Biochemist: The target is a CheY or CheY-like receiver domain from Chitinophagaceae, with this sequence: MAVTRTFLLIDDDTDDRELFAEVLAAVDPVITCKQAIDGEEAFRKLQKGTEQPDIIFLDINLPVMNGWQFLRKIKTADGLKDIPVIMYSTSSDQNDKETANVLGASCFLTKPNSYKDLKGLMEAIVAAARQNNPATAICKAIASYRRSQ

The starting design is an 87-residue minibinder: NVKEKKVSDELDVHAGELKPGRLFAVIMEKDEIGQDPIMDVVLDGDDVKPKSDLSKMSKEDLDLIKKNSKDIIKVIKELAKEFEAEN

In silico complex, binder last:
């Protein structure tokens, strides 16, 4: 049974990256949080790496290669297209959610507004990540958490 | 379940089925030139309608969509048939 071990966070905002990694480590220190600051760095690392992340969290507003471009490229790249991508963005626009879906993202997560919400969300994500189909379970957990708020 | 299809040397369409008979489609430039979606479209039955606010689009993007409009509609309807065949 495969076990989720590595998240990749692609986000150019240093504060957002540090907070995500801090909360993840507090919730489950066994999961490694790899980071990239733009889509070009991320894509290059993924093409050369021998150890792929289990799940990618992807911001839209990135320099050089933005989140939309990255999503398009990874979903057409042999060897990489099966890595689940969860959009992780400040946007709550329904058209952005639909765009993410048609470009192949597993789901869309609007960034939490508070530390408390991020921690509760991360607890749900980490618990779901232990299941047999982690991407589906995580997306259901996100939806369920949002309904409870 | 999503699909993509080439419209021209300049444009691709990415589409997903919202429900049987209804598609959401995004029109994109080739990836080396354009990074953002140009236009969102919904197909409902035989009716292809813009979902994007056309008044906010640049003249260049509007001209590109207009130039390719027949091919865009053709490709979206082809994708709809492909989704229907899988259902």
């Amino acid at each position: 049974m495969a076990v989720t071990r590595t998240f990749l966070l692609i986000d150019d905002d240093t504060d957002d990256r540090e907070l995500f990694a801090e909360v993840l480590a507090a919730v489950d220190p066994v999961i490694t949080c790899k980071q990239a600051i733009d889509g070009e760095e991320a894509f290059r690392k993924l093409q050369k790496g021998t150890e792929q992340p289990d799940i990618i969290f992807l911001d839209i507003n990135l320099p050089v290669m933005n989140g939309w471009q990255f999503l398009r490229k990874i979903k057409t790249a042999d060897g990489l297209k099966d890595i689940p991508v969860i959009m992780y963005s400040t946007s709550s626009d329904q058209n952005d959610k639909e765009t993410a879906n048609v470009l192949g993202a597993s789901c869309f997560l609007t960034k939490p507004n508070s530390y408390k919400d991020l921690k509760g969300l991360m607890e749900a994500i980490v618990a779901a990540a232990r299941q047999n189909n982690p991407a589906t379970a995580i997306c259901k957990a996100i939806a369920s958490y949002r309904r409870s708020q | 379940n999503v699909k993509e299809k080439k419209v021209s040397d300049e444009l691709d369409v990415h589409a997903g089925e919202l429900k049987p008979g209804r598609l959401f489609a995004v029109i994109m430039e080739k990836d080396e030139i354009g990074q953002d979606p140009i236009m969102d479209v919904v197909l409902d039955g035989d009716d292809v309608k813009p979902k994007s606010d056309l008044s906010k689009m640049s003249k260049e993007d509007l001209d590109l969509i207009k130039k390719n409009s027949k091919d865009i509609i053709k490709v979206i309807k082809e994708l709809a048939k492909e989704f229907e065949a899988e259902n």

Where do they meet?

Structural biologist: The binder lays its strands and loops against a mostly helical surface. Its Phe24 and Val26 cover target Glu98, Thr99 and Val102, its Pro37 rests on Trp68, and its Asp12 pairs with Arg72. All structures and outcomes here are computed predictions, not measurements.

Biochemist: The first candidate is V2T/Q35P, in the binder's loops. Val2 touches target Val102, while Gln35 hydrogen-bonds to the backbone of Val64 and Asn66 and leans on Gln69. Is this a weaker or stronger partner?

Structural biologist: Stronger, the prediction says, and it becomes the current lead. Thr2 still touches Val102, and Pro35 meets target Arg72. That arginine loses a hydrogen bond to binder Glu29 but gains a salt bridge with Glu4 and contact with His14, while binder Ile33 reaches Met65. Proline may stiffen the loop favorably, though either edit could be responsible.

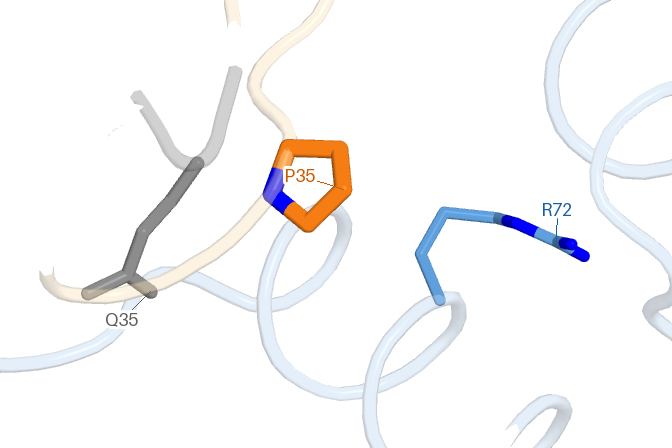
Q35P beside target Arg72, with the old binder laid onto the new pose, the old side chain gray, the new one orange and target residues blue. Dashes in these pictures mark polar contacts in a single prediction; only those that persist from model to model count as bonds in the text.

Biochemist: On the binder's strands, His14 touches target Arg72 and Leu103, and Pro37 touches Trp68. Is binding impaired by H14R/P37Q?

Structural biologist: Yes, severely, as modelled. No reliable bound arrangement emerges. Arg14 may repel target Arg72, and glutamine may be a poor substitute for a proline ring against tryptophan.

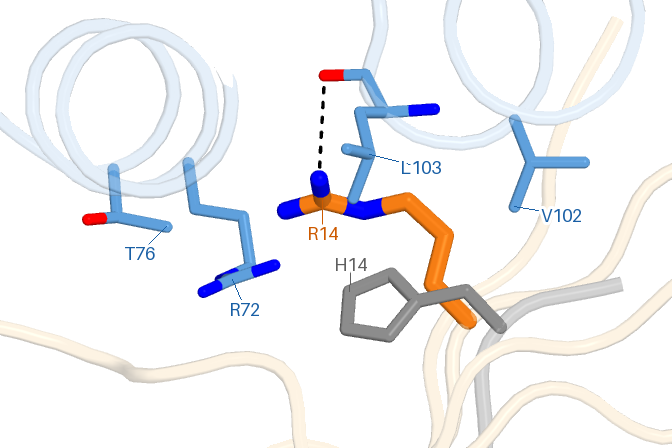
H14R with target Arg72, Thr76, Val102 and Leu103.

Biochemist: Binder strand residue Leu18 lies against target Glu98, and Asp36 hydrogen-bonds to Asn66 and touches Gln69. Predict the consequence of L18F/D36P.

Structural biologist: Probably much weaker engagement. The binder cannot be placed with confidence. Proline cannot reproduce the aspartate's hydrogen bond and may distort the strand, while phenylalanine may crowd its neighbors.

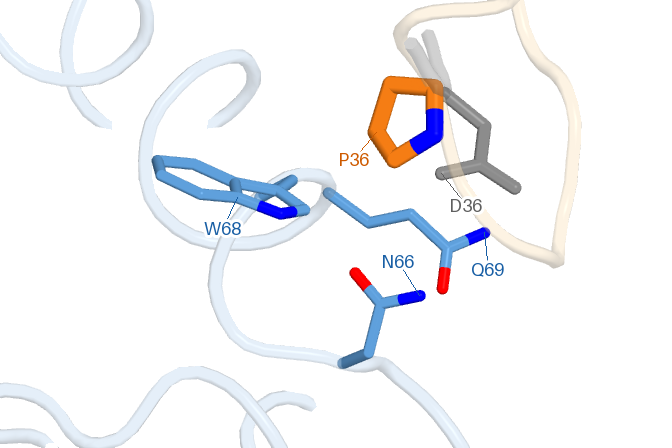
D36P with target Asn66, Trp68 and Gln69.

Biochemist: L18K/G34R replaces that leucine beside Glu98 and a binder loop glycine whose backbone bonds to target Gln69. What's the likely effect?

Structural biologist: Likely a large loss in binding, with no convincing complex. Lysine might seem suited to a nearby glutamate, but any benefit could be outweighed by losing leucine's packing or glycine's backbone freedom.

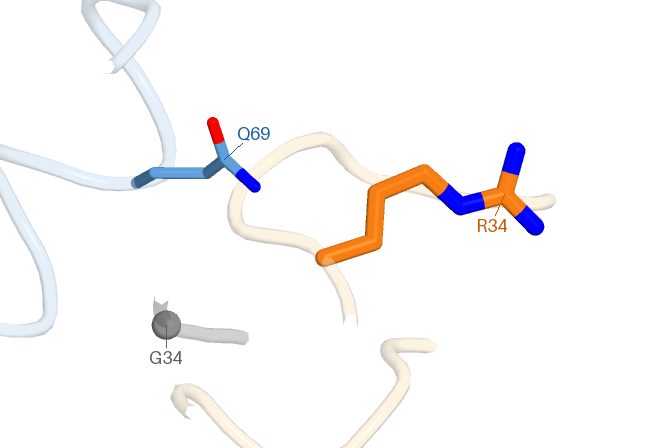
G34R near target Gln69, laid onto the current lead's pose.

Biochemist: Phe24, on the binder's third strand, rests against target Asn95 and Glu98. Is F24E going to bind worse?

Structural biologist: Yes, far worse by prediction, and its placement becomes uncertain. Glutamate removes a broad nonpolar surface and probably puts a negative charge beside Glu98.

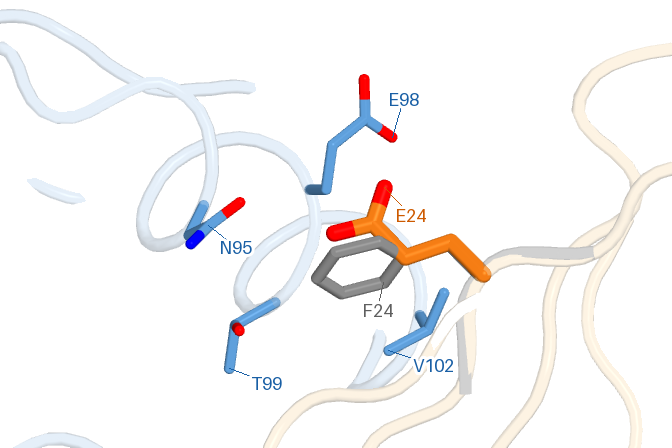
F24E laid onto the current lead's pose, with target Asn95, Glu98, Thr99 and Val102.

Biochemist: F24K puts the opposite charge in place of the ring on Asn95 and Glu98. Does it reduce affinity?

Structural biologist: Yes, predicted affinity falls sharply, again without a trustworthy complex. Since both charges fare badly, repulsion alone cannot explain it. Lost nonpolar packing is the likelier common cause.

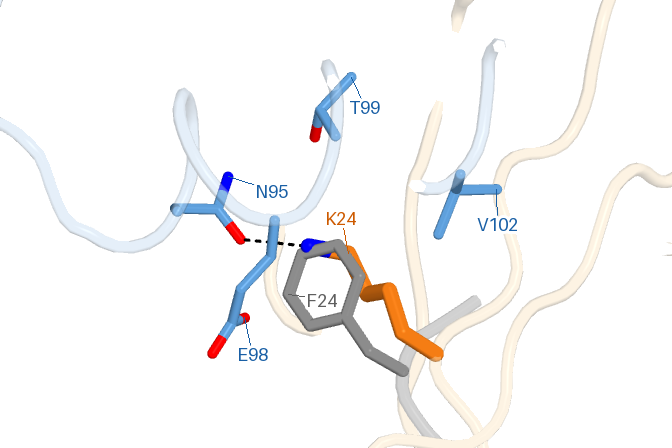
F24K with target Asn95, Glu98, Thr99 and Val102.

Biochemist: F24Q/P35T swaps the same ring for a neutral amide and replaces the binder proline touching target Arg72. Weaker or stronger?

Structural biologist: Much weaker, it appears from the prediction, which finds no settled docking. Even an uncharged polar group may suit position 24 poorly, although the loop edit clouds that reading.

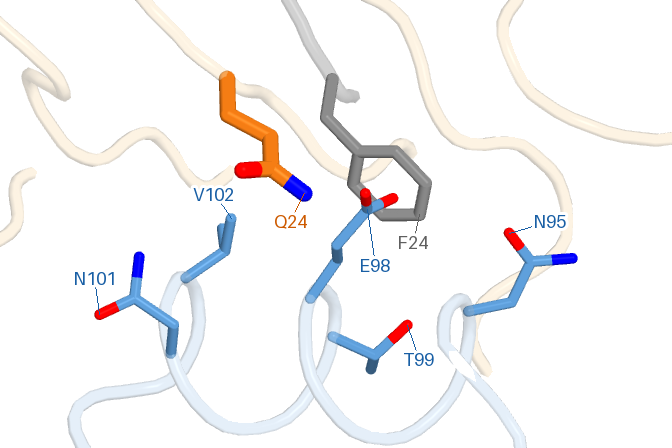
F24Q with target Asn95, Glu98, Thr99, Asn101 and Val102.

Biochemist: Ala15, on the binder's second strand, grazes target Val102, and Pro35 sits against Arg72. Is binding impaired by A15K/P35K?

Structural biologist: Yes, it is predicted to suffer badly. There is no dependable interface to inspect, but Lys35 would bring positive charge toward Arg72, and Lys15 would add charged bulk near a nonpolar valine.

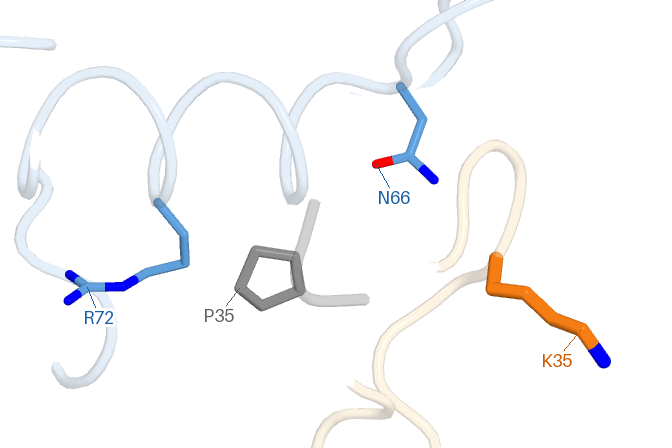
P35K laid onto the current lead's pose, with target Asn66 and Arg72.

Biochemist: Take binder Phe24, on target Asn95 and Glu98, together with Gly34, bonded to Gln69. Predict the consequence of F24N/G34T.

Structural biologist: Probably far weaker engagement, with no clear binding mode. Asparagine offers little nonpolar surface, and branched threonine may resist the loop shape that glycine allows. Either could be enough.

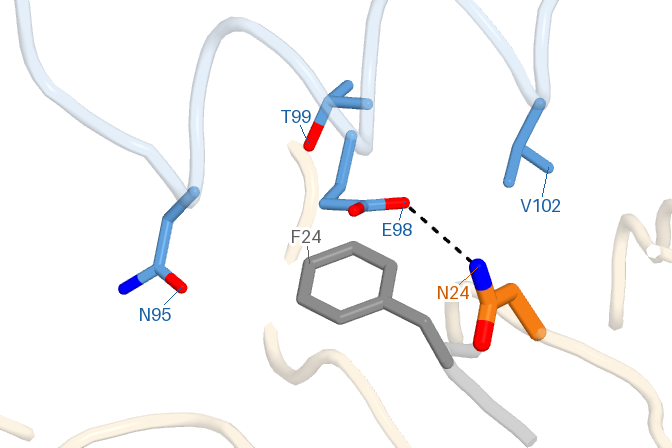
F24N with target Asn95, Glu98, Thr99 and Val102.

Biochemist: Glu4, on the binder's first strand, forms the salt bridge with target Arg72, and Pro37 lies on Trp68. What's the likely effect of E4Y/P37W?

Structural biologist: A large loss is expected, and the complex is poorly defined. Tyrosine gives up the charge pairing, and tryptophan may be too big for the space proline fills.

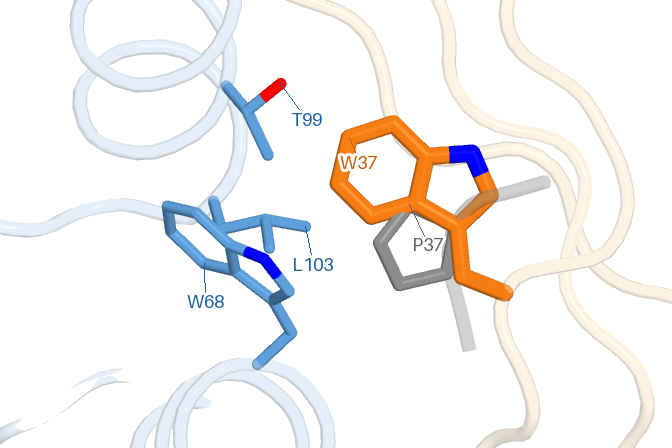
P37W with target Trp68, Thr99 and Leu103.

Biochemist: Binder Lys19, on the second strand, has no lasting target contact, while Asp40, on the fourth, hydrogen-bonds to Thr99. Is K19G/D40N going to bind worse?

Structural biologist: No, far better as computed, so both edits enter the current lead. Asn40 keeps the bond to Thr99, Gly19 makes no steady contact, and binder Ile33 leaves Gln69. Those contacts don't explain the gain. Removing a negative charge near target Glu98 might help, or glycine might relax the backbone.

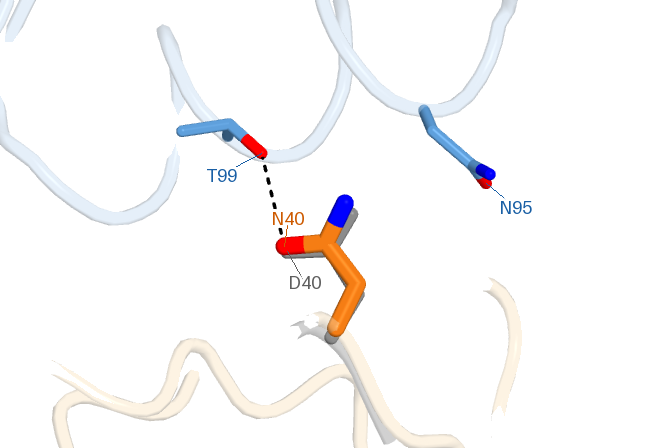
D40N with target Asn95 and Thr99.

Biochemist: In this lead, Phe24 still meets target Asn95 and Glu98, and Pro35 meets Arg72. Does F24R/P35Y reduce affinity?

Structural biologist: Yes, modelled affinity drops greatly. Arg24 touches Glu98 and Val102, and Tyr35 touches Arg72. That target arginine trades its salt bridge from binder Glu4 to Asp12 and bonds to His14, while binder Gly34 loses its bond to Gln69. The new contacts apparently fail to compensate for the disturbed ones.

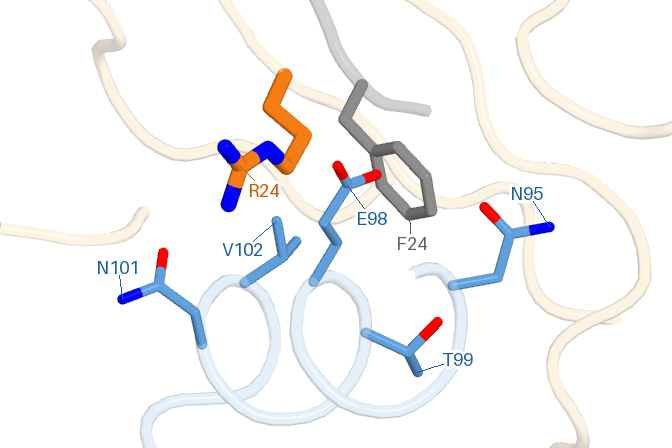
F24R with target Asn95, Glu98, Thr99, Asn101 and Val102.

Biochemist: G16W/G34S replaces two binder glycines, one on a strand brushing target Val102, the other bonded to Gln69. Is it a weaker or stronger partner?

Structural biologist: Much weaker in the prediction, with no credible docking. Tryptophan may not fit at position 16, and even serine may upset the loop at 34.

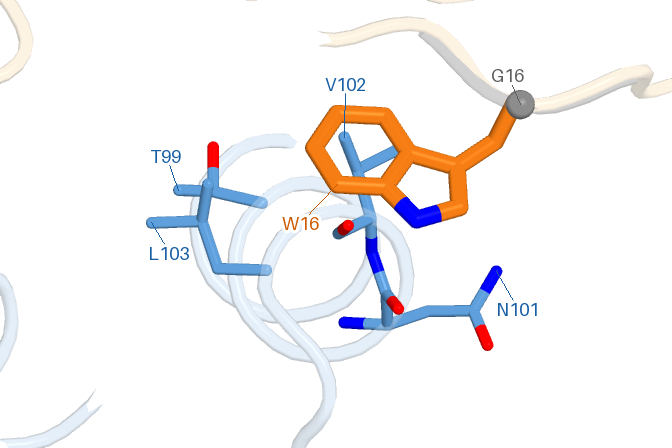
G16W laid onto the current lead's pose, with target Thr99, Asn101, Val102 and Leu103.

Biochemist: Binder Gly16 only skims target Val102, and Asn40 bonds to Thr99. Is binding impaired by G16V/N40Q?

Structural biologist: Yes, predicted binding declines. Val16 and Phe24 now press against Val102, but Gln40 loses the hydrogen bond and scarcely reaches Thr99. Aspartate and asparagine both make that bond, so glutamine's extra length may misplace its amide, though valine could share the blame.

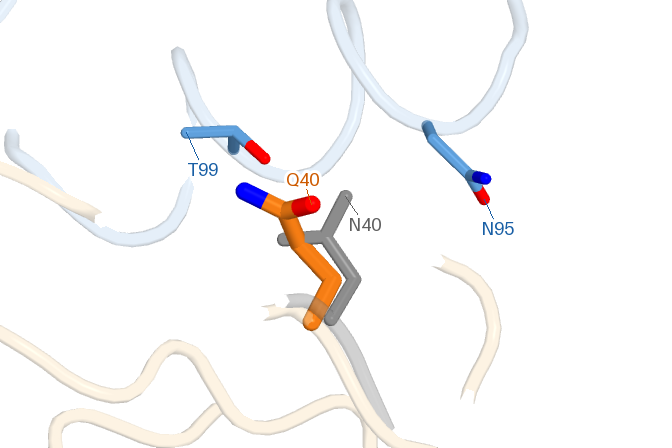
N40Q with target Asn95 and Thr99.

Biochemist: F24V puts a small nonpolar side chain where the ring meets target Asn95 and Glu98. Predict the consequence.

Structural biologist: Probably no real change in engagement, and the current lead keeps Phe24. Val24 retains contact with Glu98, while binder Asn40 bonds to the backbone of Asn95, Pro37 reaches Thr99 and Ile33 touches Gln69. Nonpolar character seems to matter more here than aromaticity.

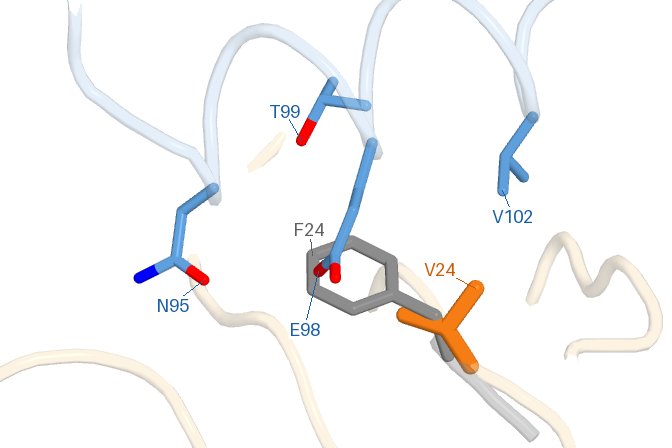
F24V with target Asn95, Glu98, Thr99 and Val102.

Biochemist: What's the likely effect of F24S/P35H, replacing that same ring and the proline against target Arg72?

Structural biologist: Likely a loss in binding. Ser24 hydrogen-bonds to target Glu98, and His35 touches Arg72, which gains a salt bridge with binder Asp12. However, target Gln69 loses its bonds to Asp31 and Gly34 and its contact with Asp36. Loosening that grip, along with the lost ring, may outweigh the additions.

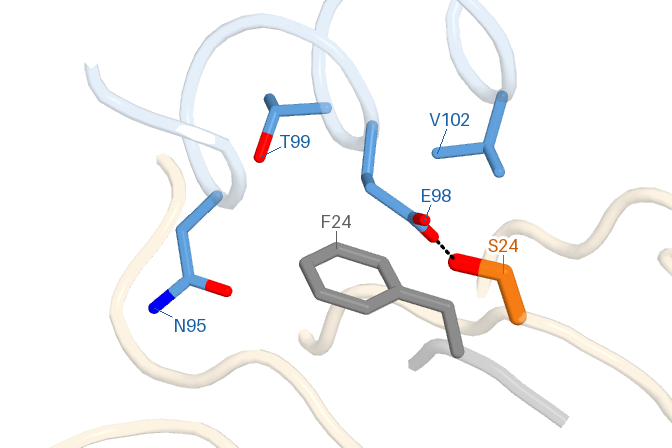
F24S with target Asn95, Glu98, Thr99 and Val102.

Biochemist: Lys51, in a binder loop, hydrogen-bonds through its backbone to target Asn95. Does K51S reduce affinity?

Structural biologist: No, it raises predicted affinity and joins the current lead. Ser51 keeps the backbone bond and adds a side-chain bond to Asn95, while binder Phe24 gains contact with Thr99. The short hydroxyl seems well placed for an amide that lysine would overshoot.

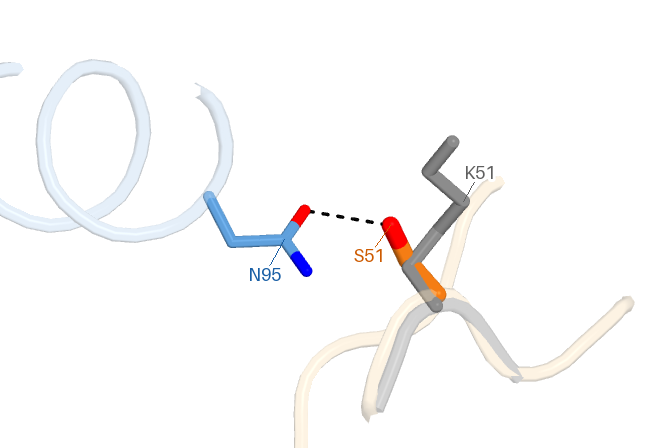
K51S with target Asn95.

Biochemist: Which design is best overall?

Structural biologist: The one carrying V2T/K19G/Q35P/D40N/K51S. It has a confidently modelled interface and is predicted to bind far better than the start. Its sequence is: NTKEKKVSDELDVHAGELGPGRLFAVIMEKDEIGPDPIMNVVLDGDDVKPSSDLSKMSKEDLDLIKKNSKDIIKVIKELAKEFEAEN

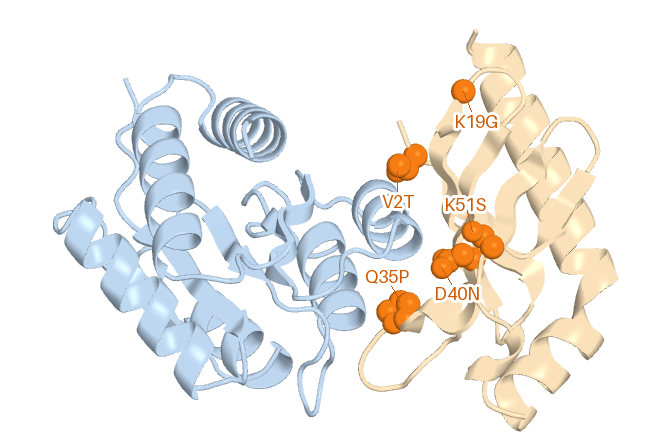
The whole final complex, with the target pale blue, the binder pale orange and side chains that differ from the start as orange spheres.

Biochemist: So what does this target want from a binder?

Structural biologist: The predictions favor nonpolar strand residues over the target's helices. Binder Leu18, Phe24, Val26 and Met28 cover the stretch from Asn95 to Leu103, and compact Pro37 sits on Trp68. Position 24 accepts phenylalanine or valine, whereas every candidate with a polar or charged residue there does worse.

Around that patch, they favor short hydrogen-bonding side chains: binder Ser51 for target Asn95, Asn40 for Thr99, Asp36 for Asn66, and Asp31, with the Gly34 backbone, for Gln69. Target Arg72 is met by acidic Glu4 and by His14. Of the retained edits, only K51S shows its benefit alone.

They also argue against replacing Gly34, adding bulk at 16 or 37, lengthening Asn40, or putting positive charge near target Arg72, though these cautions rest on paired edits and are less certain than the case for keeping position 24 nonpolar.